The starting design was a 73-residue helical minibinder against methylated-DNA--[protein]-cysteine S-methyltransferase, a DNA repair enzyme, from a candidate division WOR-3 bacterium.

Target sequence: MENKLFYRSFKTKLGRMGIVWNEKDRRVKIIEMMLVDSSLNSVKKRYPEILIGRNKIIEKTIEDIKSSLCGRSVKFNIKILELSKLSGFQKKVLIFITKIPPGQTMTYGEVARKLGFPNAARAIGQALAKNPFPIIIPCHRVVKSNKNIGGFKGGVALKKKLLIIERRASLLHPL

Starting design: SRFYDEAAGILKDIDDLSTDELNDLADRIQERMFEIRDRIDEIPPSSEESKELTRLLKKFFNFMIMIDNQLQQ

A model of the two together, with the target as the first chain:
């Protein structure tokens, strides 16, 4: 069976986003998310054989992304994420932060301590900066401090908007 | 195709397009590309129709890159 790469873009309230995924033997794996700071030209350079396409699993994921951006609580299927190219440390970090609920945050130091690496806050930050799956894996919920949200691969402005949406939704619709 | 010429015409003035117009055009181009991909999957890969549709997909992909570049400004 052929191994094919696909791209699909979609409009959201926070800008136009995209998803790159792989189809092999009827299996779908998401390779990376594209935020407003990512270029389709760079994607084409990384993946010269990439096609524009659609897939039911990807359309469901897009619906879930849009719902989360409207403040709804969504549980993403992380089993469709291509995690095999991540280091063991990065994978552990990304899987852990999926447990931070919307409307809540943790600092890099808190994540490091919870994972058993109390002096690794900088390494946590580096792992999150390389997160290929922003929004789906909520790296925006990890901050420098309660008053300093820190950086984000999609830009500080987008991180701030995501945190505001999630905080406001948690106040209006308590778990 | 007729839609290709329409999109090319609109994109000649890409700097004058609003964000909403750029996104609407991107959605229309992408939907057309899905239709072309579906057609390619139904026909022999070596056919002249498949080759023409594949070239058309490449041209539409370039339009998507143009729109993406403009949206990032």
């Amino acid at each position: 069976m052929e191994n094919k790469l696909f791209y699909r873009s979609f409009k959201t309230k926070l800008g136009r986003m995209g998803i790159v995924w792989n189809e092999k033997d009827r299996r779908v794996k998401i390779i990376e998310m594209m935020l407003v700071d990512s270029s389709l030209n760079s994607v084409k350079k990384r993946y010269p054989e990439i096609l524009i396409g659609r897939n039911k699993i990807i359309e469901k994921t897009i619906e879930d992304i849009k719902s989360s951006l409207c403040g709804r609580s969504v549980k993403f299927n992380i089993k469709i994420l291509e995690l095999s190219k991540l280091s063991g440390f990065q994978k552990k970090v990304l899987i852990f932060i999926t447990k931070i609920p919307p409307g809540q945050t943790m600092t890099y130091g808190e994540v490091a301590r919870k994972l058993g690496f109390p002096n690794a806050a900088r390494a946590i930050g580096q792992a999150l900066a390389k997160n290929p799956f922003p929004i789906i894996i909520p790296c925006h919920r990890v901050v420098k401090s309660n008053k300093n949200i820190g950086g984000f691969k999609g830009g500080v402005a987008l991180k701030k908007k995501l945190l505001i949406i999630e905080r406001r939704a948690s106040l209006l619709h308590p778990l | 195709s007729r839609f290709y010429d329409e999109a090319a015409g609109i994109l000649k003035d890409i700097d004058d397009l609003s964000t909403d117009e750029l996104n609407d055009l991107a959605d229309r181009i992408q939907e057309r590309m899905f239709e072309i991909r579906d057609r390619i999957d139904e026909i022999p890969p070596s056919s002249e129709e498949s080759k023409e549709l594949t070239r058309l997909l490449k041209k539409f992909f370039n339009f998507m890159i143009m729109i993406d570049n403009q949206l990032q400004q």

The binder's second helix lay across the target's strand residues Arg8, Ser9, Lys11 and Arg16 and reached the loop from Ile52 to Arg54. Its third helix rested against the target's Ser38, Leu40, Asn41 and Lys44. All structures were computed, and every change in binding reflects how a structure prediction model rated the interface, with nothing measured.

## Candidate 1: N23K+F34D+Q72E

In the starting design, Asn23 touched the target's Lys11 and hydrogen-bonded to Arg16. Phe34 lay against target Arg8 and Ile52 through Arg54, and Gln72 bonded to the target's Ser38 backbone. The combination was predicted to be strongly deleterious, and no reliable pose emerged. A lysine among positive target residues, or a carboxylate in place of a packed ring, could have been responsible.

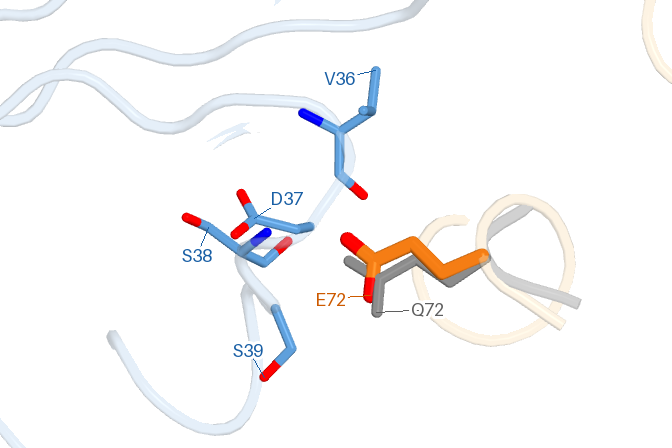
Q72E near target Val36 through Ser39, with the variant laid onto the earlier pose, the old side chain gray, the new one orange and target residues blue. The close-ups each come from a single predicted structure, whose polar contacts are dashed; the description keeps to bonds found in a majority of the models.

## Candidate 2: A26D+R37K+F61I+I65N

Ala26 and Arg37 only grazed the target's Arg16 and Leu51, respectively. Phe61 packed against target Leu40, Lys44, Ile50 and Ile52, and Ile65 against Leu40 and Asn41. This candidate was predicted to bind much more weakly and could not be placed with confidence. Shrinking one hydrophobic residue and making another polar may have undermined the patch around target Leu40.

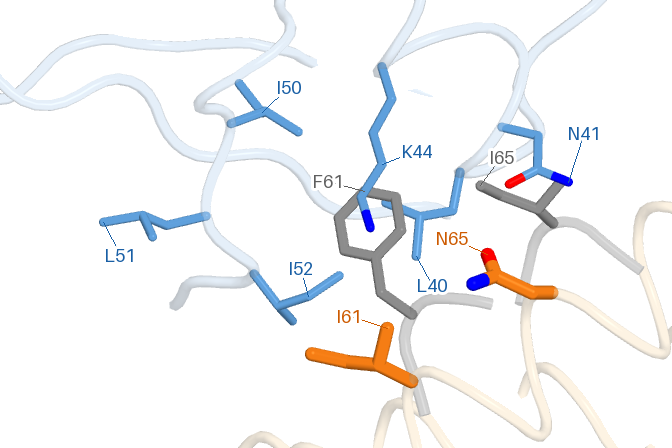
F61I+I65N beside target Leu40, Asn41, Lys44 and Ile52.

## Candidate 3: F34A+R37N

Phe34 covered the target's Arg8 and its Ile52 to Arg54 loop, while Arg37 just reached Leu51. The pair was predicted to be beneficial, and this candidate became the current lead.

Ala34 still touched target Gly53 and Arg54, and Asn37 met Leu51 and hydrogen-bonded to the Ile52 backbone. The binder's Gln30 gained packing against target Arg8 and Ile52, and Asp20 formed a salt bridge with target Lys11, although Leu71 lost its packing on target Arg16. Smaller side chains may have let the helix settle against the loop, but neither substitution was tested alone.

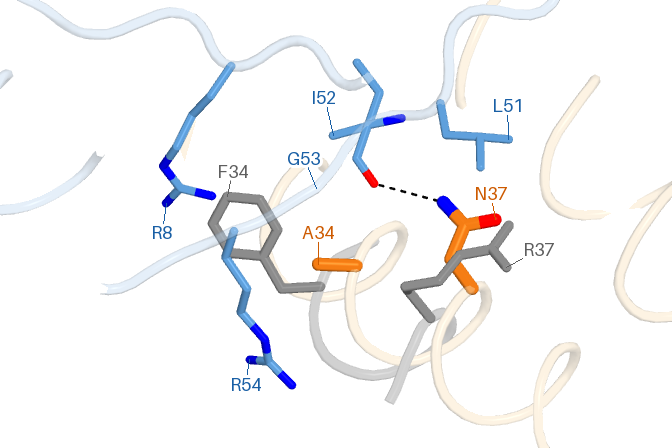
F34A+R37N with target Arg8 and Leu51 through Arg54.

## Candidate 4: Q30E+D38E+Q72K

In the current lead, Gln30 hydrogen-bonded to the target's Ser9 and lay against Arg8 and Ile52. Asp38 paired with target Arg54, and Gln72 now bonded to the target's Val36 backbone. Tighter binding was predicted, so all three substitutions were carried forward.

Glu30 kept the glutamine's contacts and added salt bridges to target Arg8 and Arg16. Glu38 both paired with and packed against target Arg54, which also gained a salt bridge from the binder's Glu35. Lys72 bonded to the target's Ser38 backbone and touched Ser39. Better charge matching with the arginines plausibly contributed.

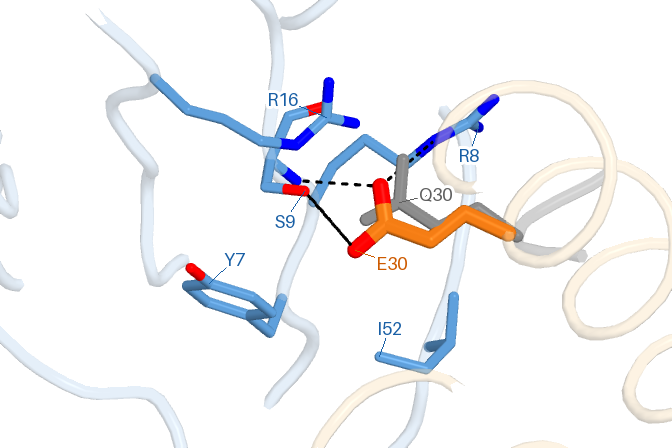
Q30E with target Arg8, Ser9, Arg16 and Ile52.

## Candidate 5: D24E+D27E+K72F

Asp24 and Asp27 formed salt bridges with the target's Lys11 and Arg16, respectively, and Lys72 held the target's Ser38 and Ser39. The prediction was strongly deleterious, with no dependable pose. Both acids kept their charge, so their added length may have mattered, as may the phenylalanine side chain's inability to hydrogen-bond to the loop.

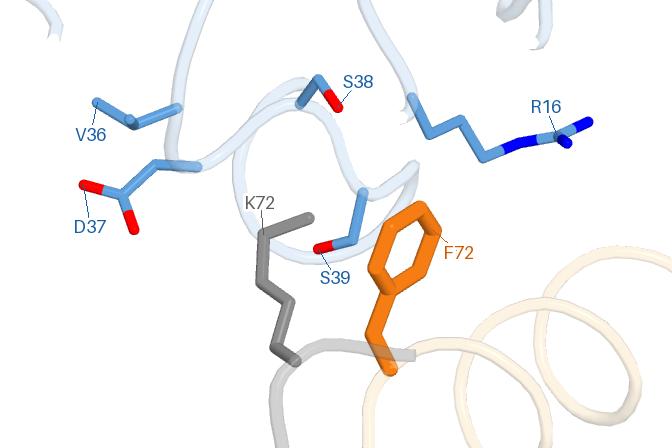
K72F near target Arg16 and Val36 through Ser39.

## Candidate 6: D24S+E31K

Asp24 paired with the target's Lys11, and Glu31 bridged its Arg8 and Arg54. Binding was predicted to be far weaker, and the model found no convincing placement. Removing one negative charge and reversing another probably suited this positive surface poorly.

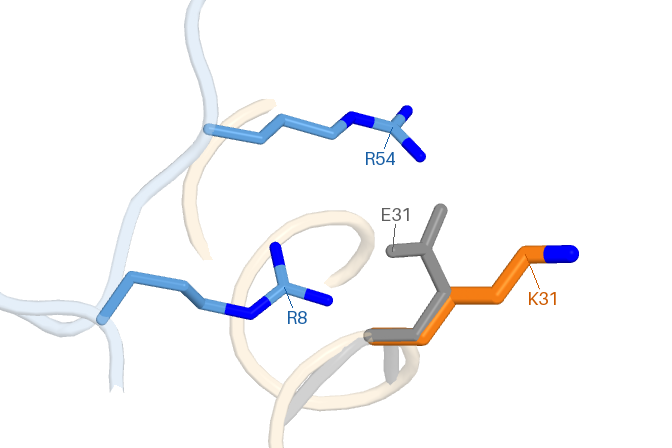
E31K by target Arg8 and Arg54, with the variant laid onto the earlier pose.

## Candidate 7: E30Q+K72E

Glu30 paired with the target's Arg8 and Arg16 and bonded to Ser9, while Lys72 contacted target Ser38 and Ser39. These substitutions were predicted to be deleterious.

Gln30 retained the packing and hydrogen bonds but lost the salt bridges, and Glu72 merely brushed target Ser39. The binder's Asn23 lost a backbone bond to target Arg16, and Met64 gained packing on target Leu40 as Asp68 lost it. Lost charge pairing and a loosened helix end were both plausible causes.

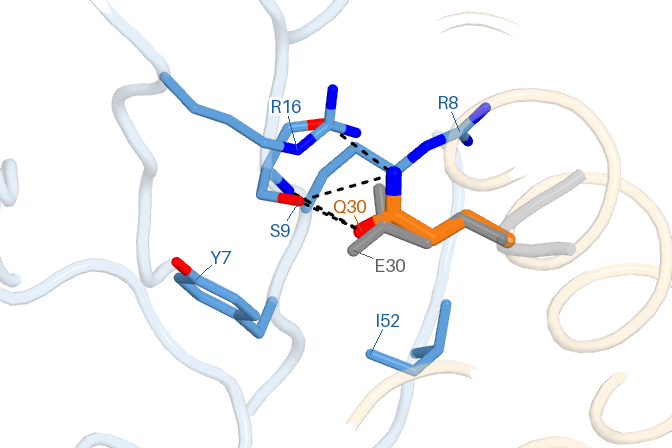
E30Q with target Arg8, Ser9, Arg16 and Ile52.

## Candidate 8: D24R+K72E

Asp24 was paired with the target's Lys11, and Lys72 donated a hydrogen bond to the target's Ser38 backbone. Much weaker binding was predicted, without a trustworthy pose. Arginine may have been repelled by target Lys11, and glutamate would have sat near the target's acidic Asp37.

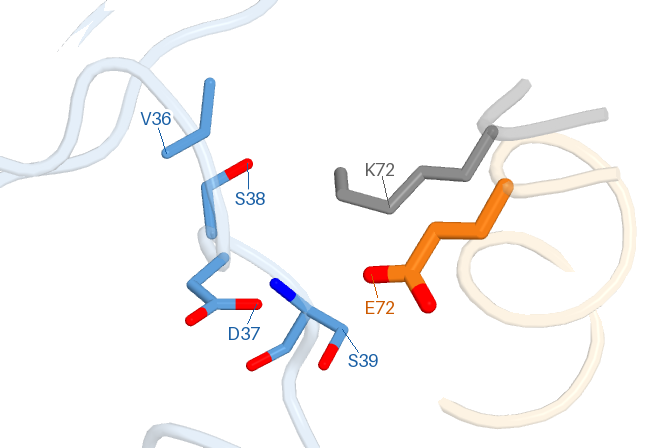
K72E near target Val36 through Ser39.

## Candidate 9: E30K+E35D+E38S+K72N

Glu30 engaged the target's Arg8, Ser9, Arg16 and Ile52. Glu35 and Glu38 both paired with target Arg54, and Lys72 met target Ser38 and Ser39. The set was predicted to be strongly deleterious and left the binder's position uncertain. Lysine between two target arginines, together with less negative charge near Arg54, offered a likely explanation.

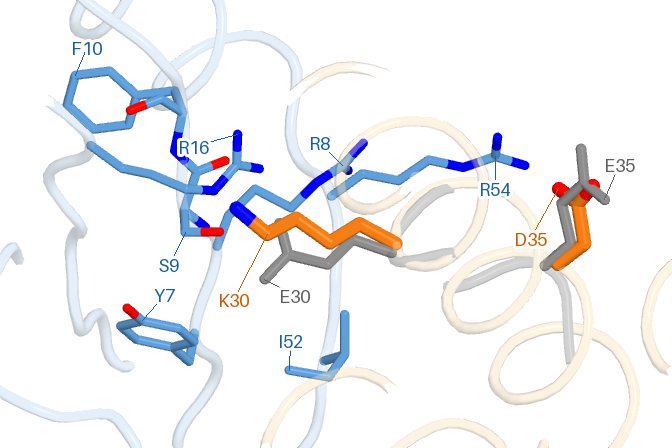
E30K+E35D by target Arg8, Ser9, Arg16 and Arg54, with the variant laid onto the earlier pose.

## Candidate 10: A34F+F61L+K72E

Ala34 sat against the target's Gly53 and Arg54, Phe61 against its Leu40 and Lys44, and Lys72 against its Ser38 and Ser39. This candidate was predicted to bind far more weakly, and no pose was well supported. Phe34 had been accommodated in the starting design, so its bulk alone was an incomplete explanation. It may have fitted the current lead less well, and the other substitutions could also have cost contacts.

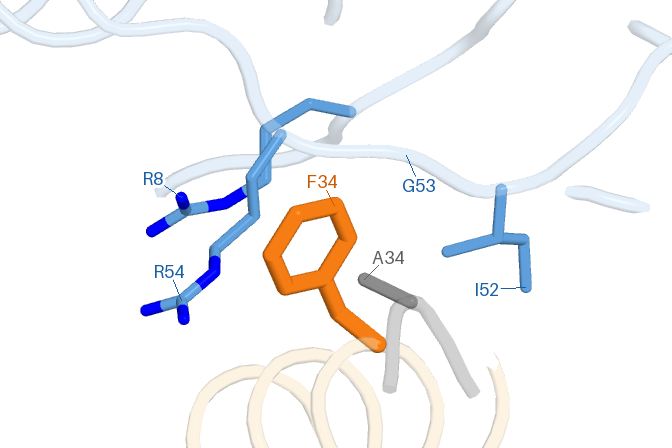
A34F with target Arg8, Ile52, Gly53 and Arg54.

## Candidate 11: A26M+R32E+S50H+E52A

Ala26 scarcely reached the target's Arg16, and the binder's Arg32, Ser50 and Glu52 had no consistent target contact. The four substitutions were predicted to be beneficial and were adopted into the current lead.

Met26 packed against target Arg16, and the binder's Met64 gained contacts with target Leu40 and Ile52. The other three new residues stayed out of the interface. Methionine's flexible chain may have covered the arginine's hydrocarbon portion, though indirect effects of the others could not be excluded.

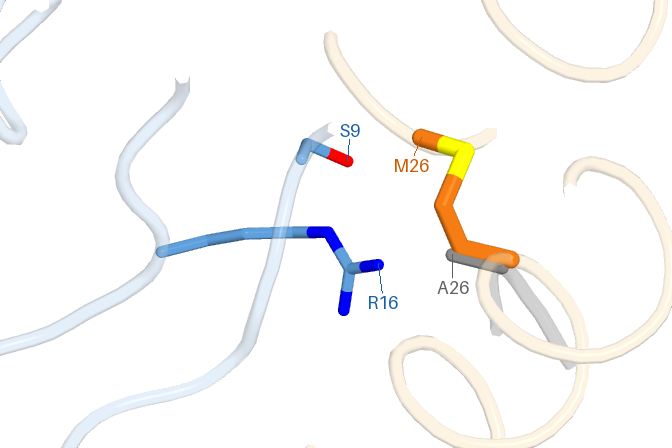
A26M beside target Ser9 and Arg16.

## Candidate 12: E35K+F61V

Glu35 by now only skimmed the target's Arg54, while Phe61 rested on target Leu40 and Lys44. The prediction was for weaker binding.

Lys35 pressed against target Arg54, bringing like charges together. Val61 reached target Lys44 but not Leu40, and the binder's Ile65 lost its contact with target Asn41. Repulsion and thinner packing may both have contributed.

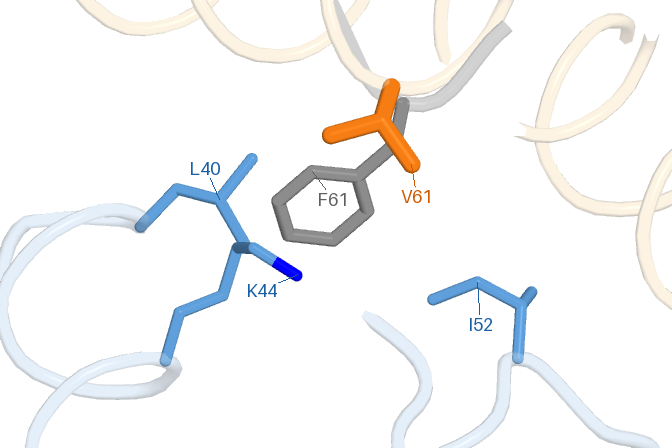
F61V with target Leu40, Lys44 and Ile52.

## Candidate 13: N23H+M33I+D41E

Asn23 touched the target's Lys11 and hydrogen-bonded to Arg16. Met33 packed against target Ile52, and Asp41 paired with target Lys4. Together the substitutions were predicted to be deleterious. All those interactions survived, and His23 added packing against target Arg16, so the contacts did not explain the result.

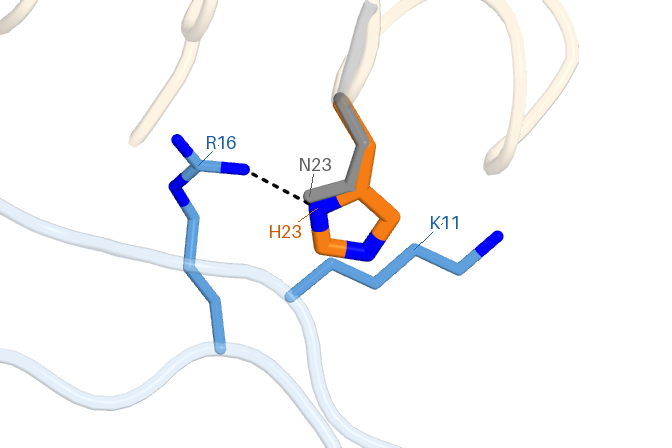
N23H with target Lys11 and Arg16.

## Candidate 14: A34Y+N37M

Ala34 lay against the target's Gly53 and Arg54, and Asn37 touched target Leu51 and bonded to the Ile52 backbone. This pair was predicted to bind much more weakly.

Tyr34 touched the same residues as alanine, while Met37 packed against target Leu51 and Ile52 without the hydrogen bond. The binder's Glu30 lost its contacts with target Arg8 and Ile52. The third helix gained contacts with target Tyr7, Val36 and Ile50, suggesting that the larger side chains had shifted the binder.

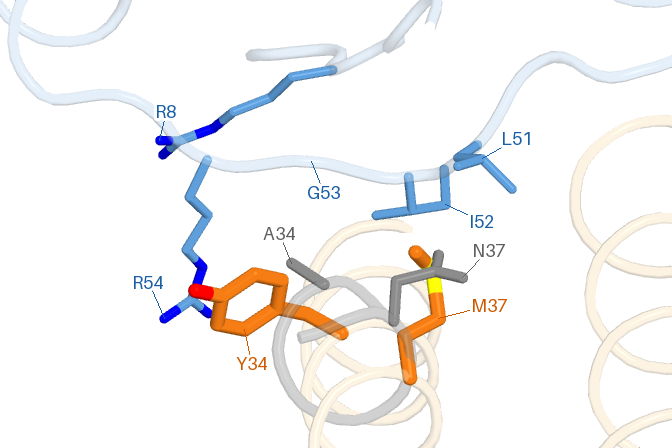
A34Y+N37M with target Arg8 and Leu51 through Arg54.

## Candidate 15: N23E+E35L+E38A+L71N

Asn23 contacted the target's Lys11 and Arg16, and Glu38 paired with target Arg54. Glu35 and Leu71 made only glancing contact with target Arg54 and Arg16, respectively. A strongly deleterious effect was predicted.

Glu23 gained a salt bridge to target Arg16 but lost the asparagine's hydrogen bonds. Leu35 remained marginal, and Ala38 and Asn71 made no lasting contact. The new charge pair apparently could not offset these losses.

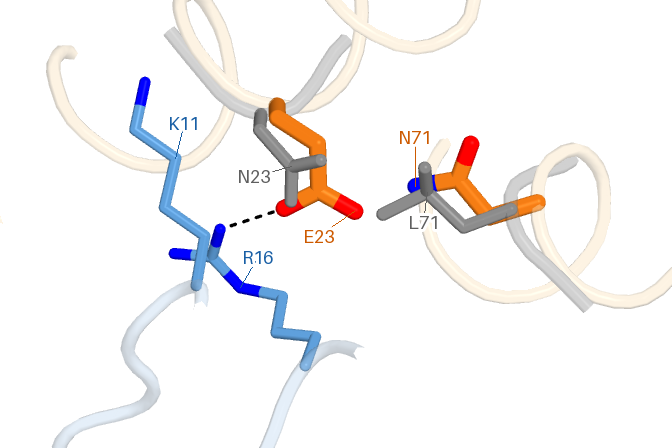
N23E+L71N near target Lys11 and Arg16.

## Candidate 16: E30S+E38P

Glu30 paired with the target's Arg8, bonded to Ser9 and packed against Ile52, while Glu38 paired with target Arg54. The candidate was predicted to bind more weakly.

Ser30 kept only packing against target Arg8, and Pro38 left the interface. The binder's Phe61 gained target Ile50 and Ile52, while Ile65 lost target Asn41. Serine was probably too short to replace glutamate, and proline may also have distorted the helix.

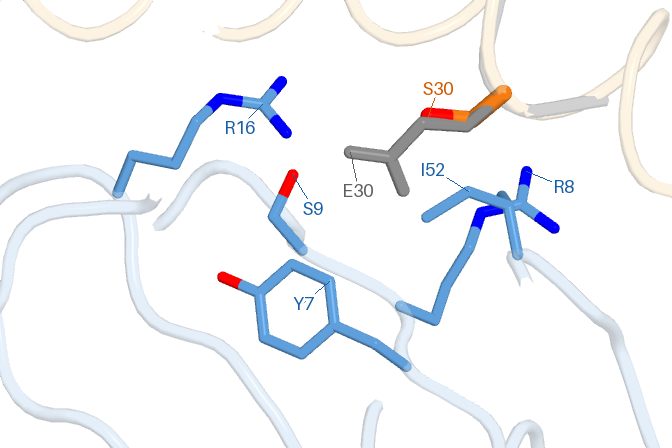
E30S with target Arg8, Ser9, Arg16 and Ile52.

## The final design and the target's preferences

Candidate 11 was the best overall, carrying A26M+Q30E+R32E+F34A+R37N+D38E+S50H+E52A+Q72K. It was predicted to bind far more tightly than the starting design, with a confidently modelled interface.

Final design: SRFYDEAAGILKDIDDLSTDELNDLMDRIEEEMAEINERIDEIPPSSEEHKALTRLLKKFFNFMIMIDNQLKQ

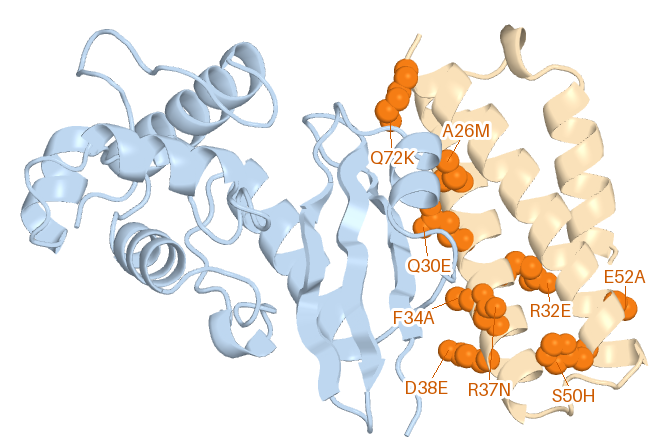
The whole final complex, with the target pale blue, the binder pale orange and side chains that differ from the start as orange spheres.

The predictions favored an acidic second helix facing the target's positive residues. The binder's Glu30 paired with target Arg8 and bonded to Ser9, while Glu31 and Glu38 engaged target Arg54. Binder Asp20, Asp27 and Asp41 met target Lys11, Arg16 and Lys4, respectively. At target Arg16, the favored arrangement also included hydrogen bonding from Asn23 and packing from Met26.

Against the target's Leu51 to Arg54 loop, the predictions favored a small residue at binder position 34 together with a backbone-bonding asparagine at 37, while Met33 covered target Ile52. On the third helix, hydrophobic Phe61, Met64 and Ile65 surrounded target Leu40, Asp68 bonded to its backbone, and Lys72 reached target Ser38.

The predictions disfavored candidates with positive residues at binder positions 23, 24, 30, 31 or 35, renewed bulk at 34, a smaller residue at 61, loss of the acid at 38, or glutamate at 72. Every candidate changed several residues, so these preferences were inferred from combinations.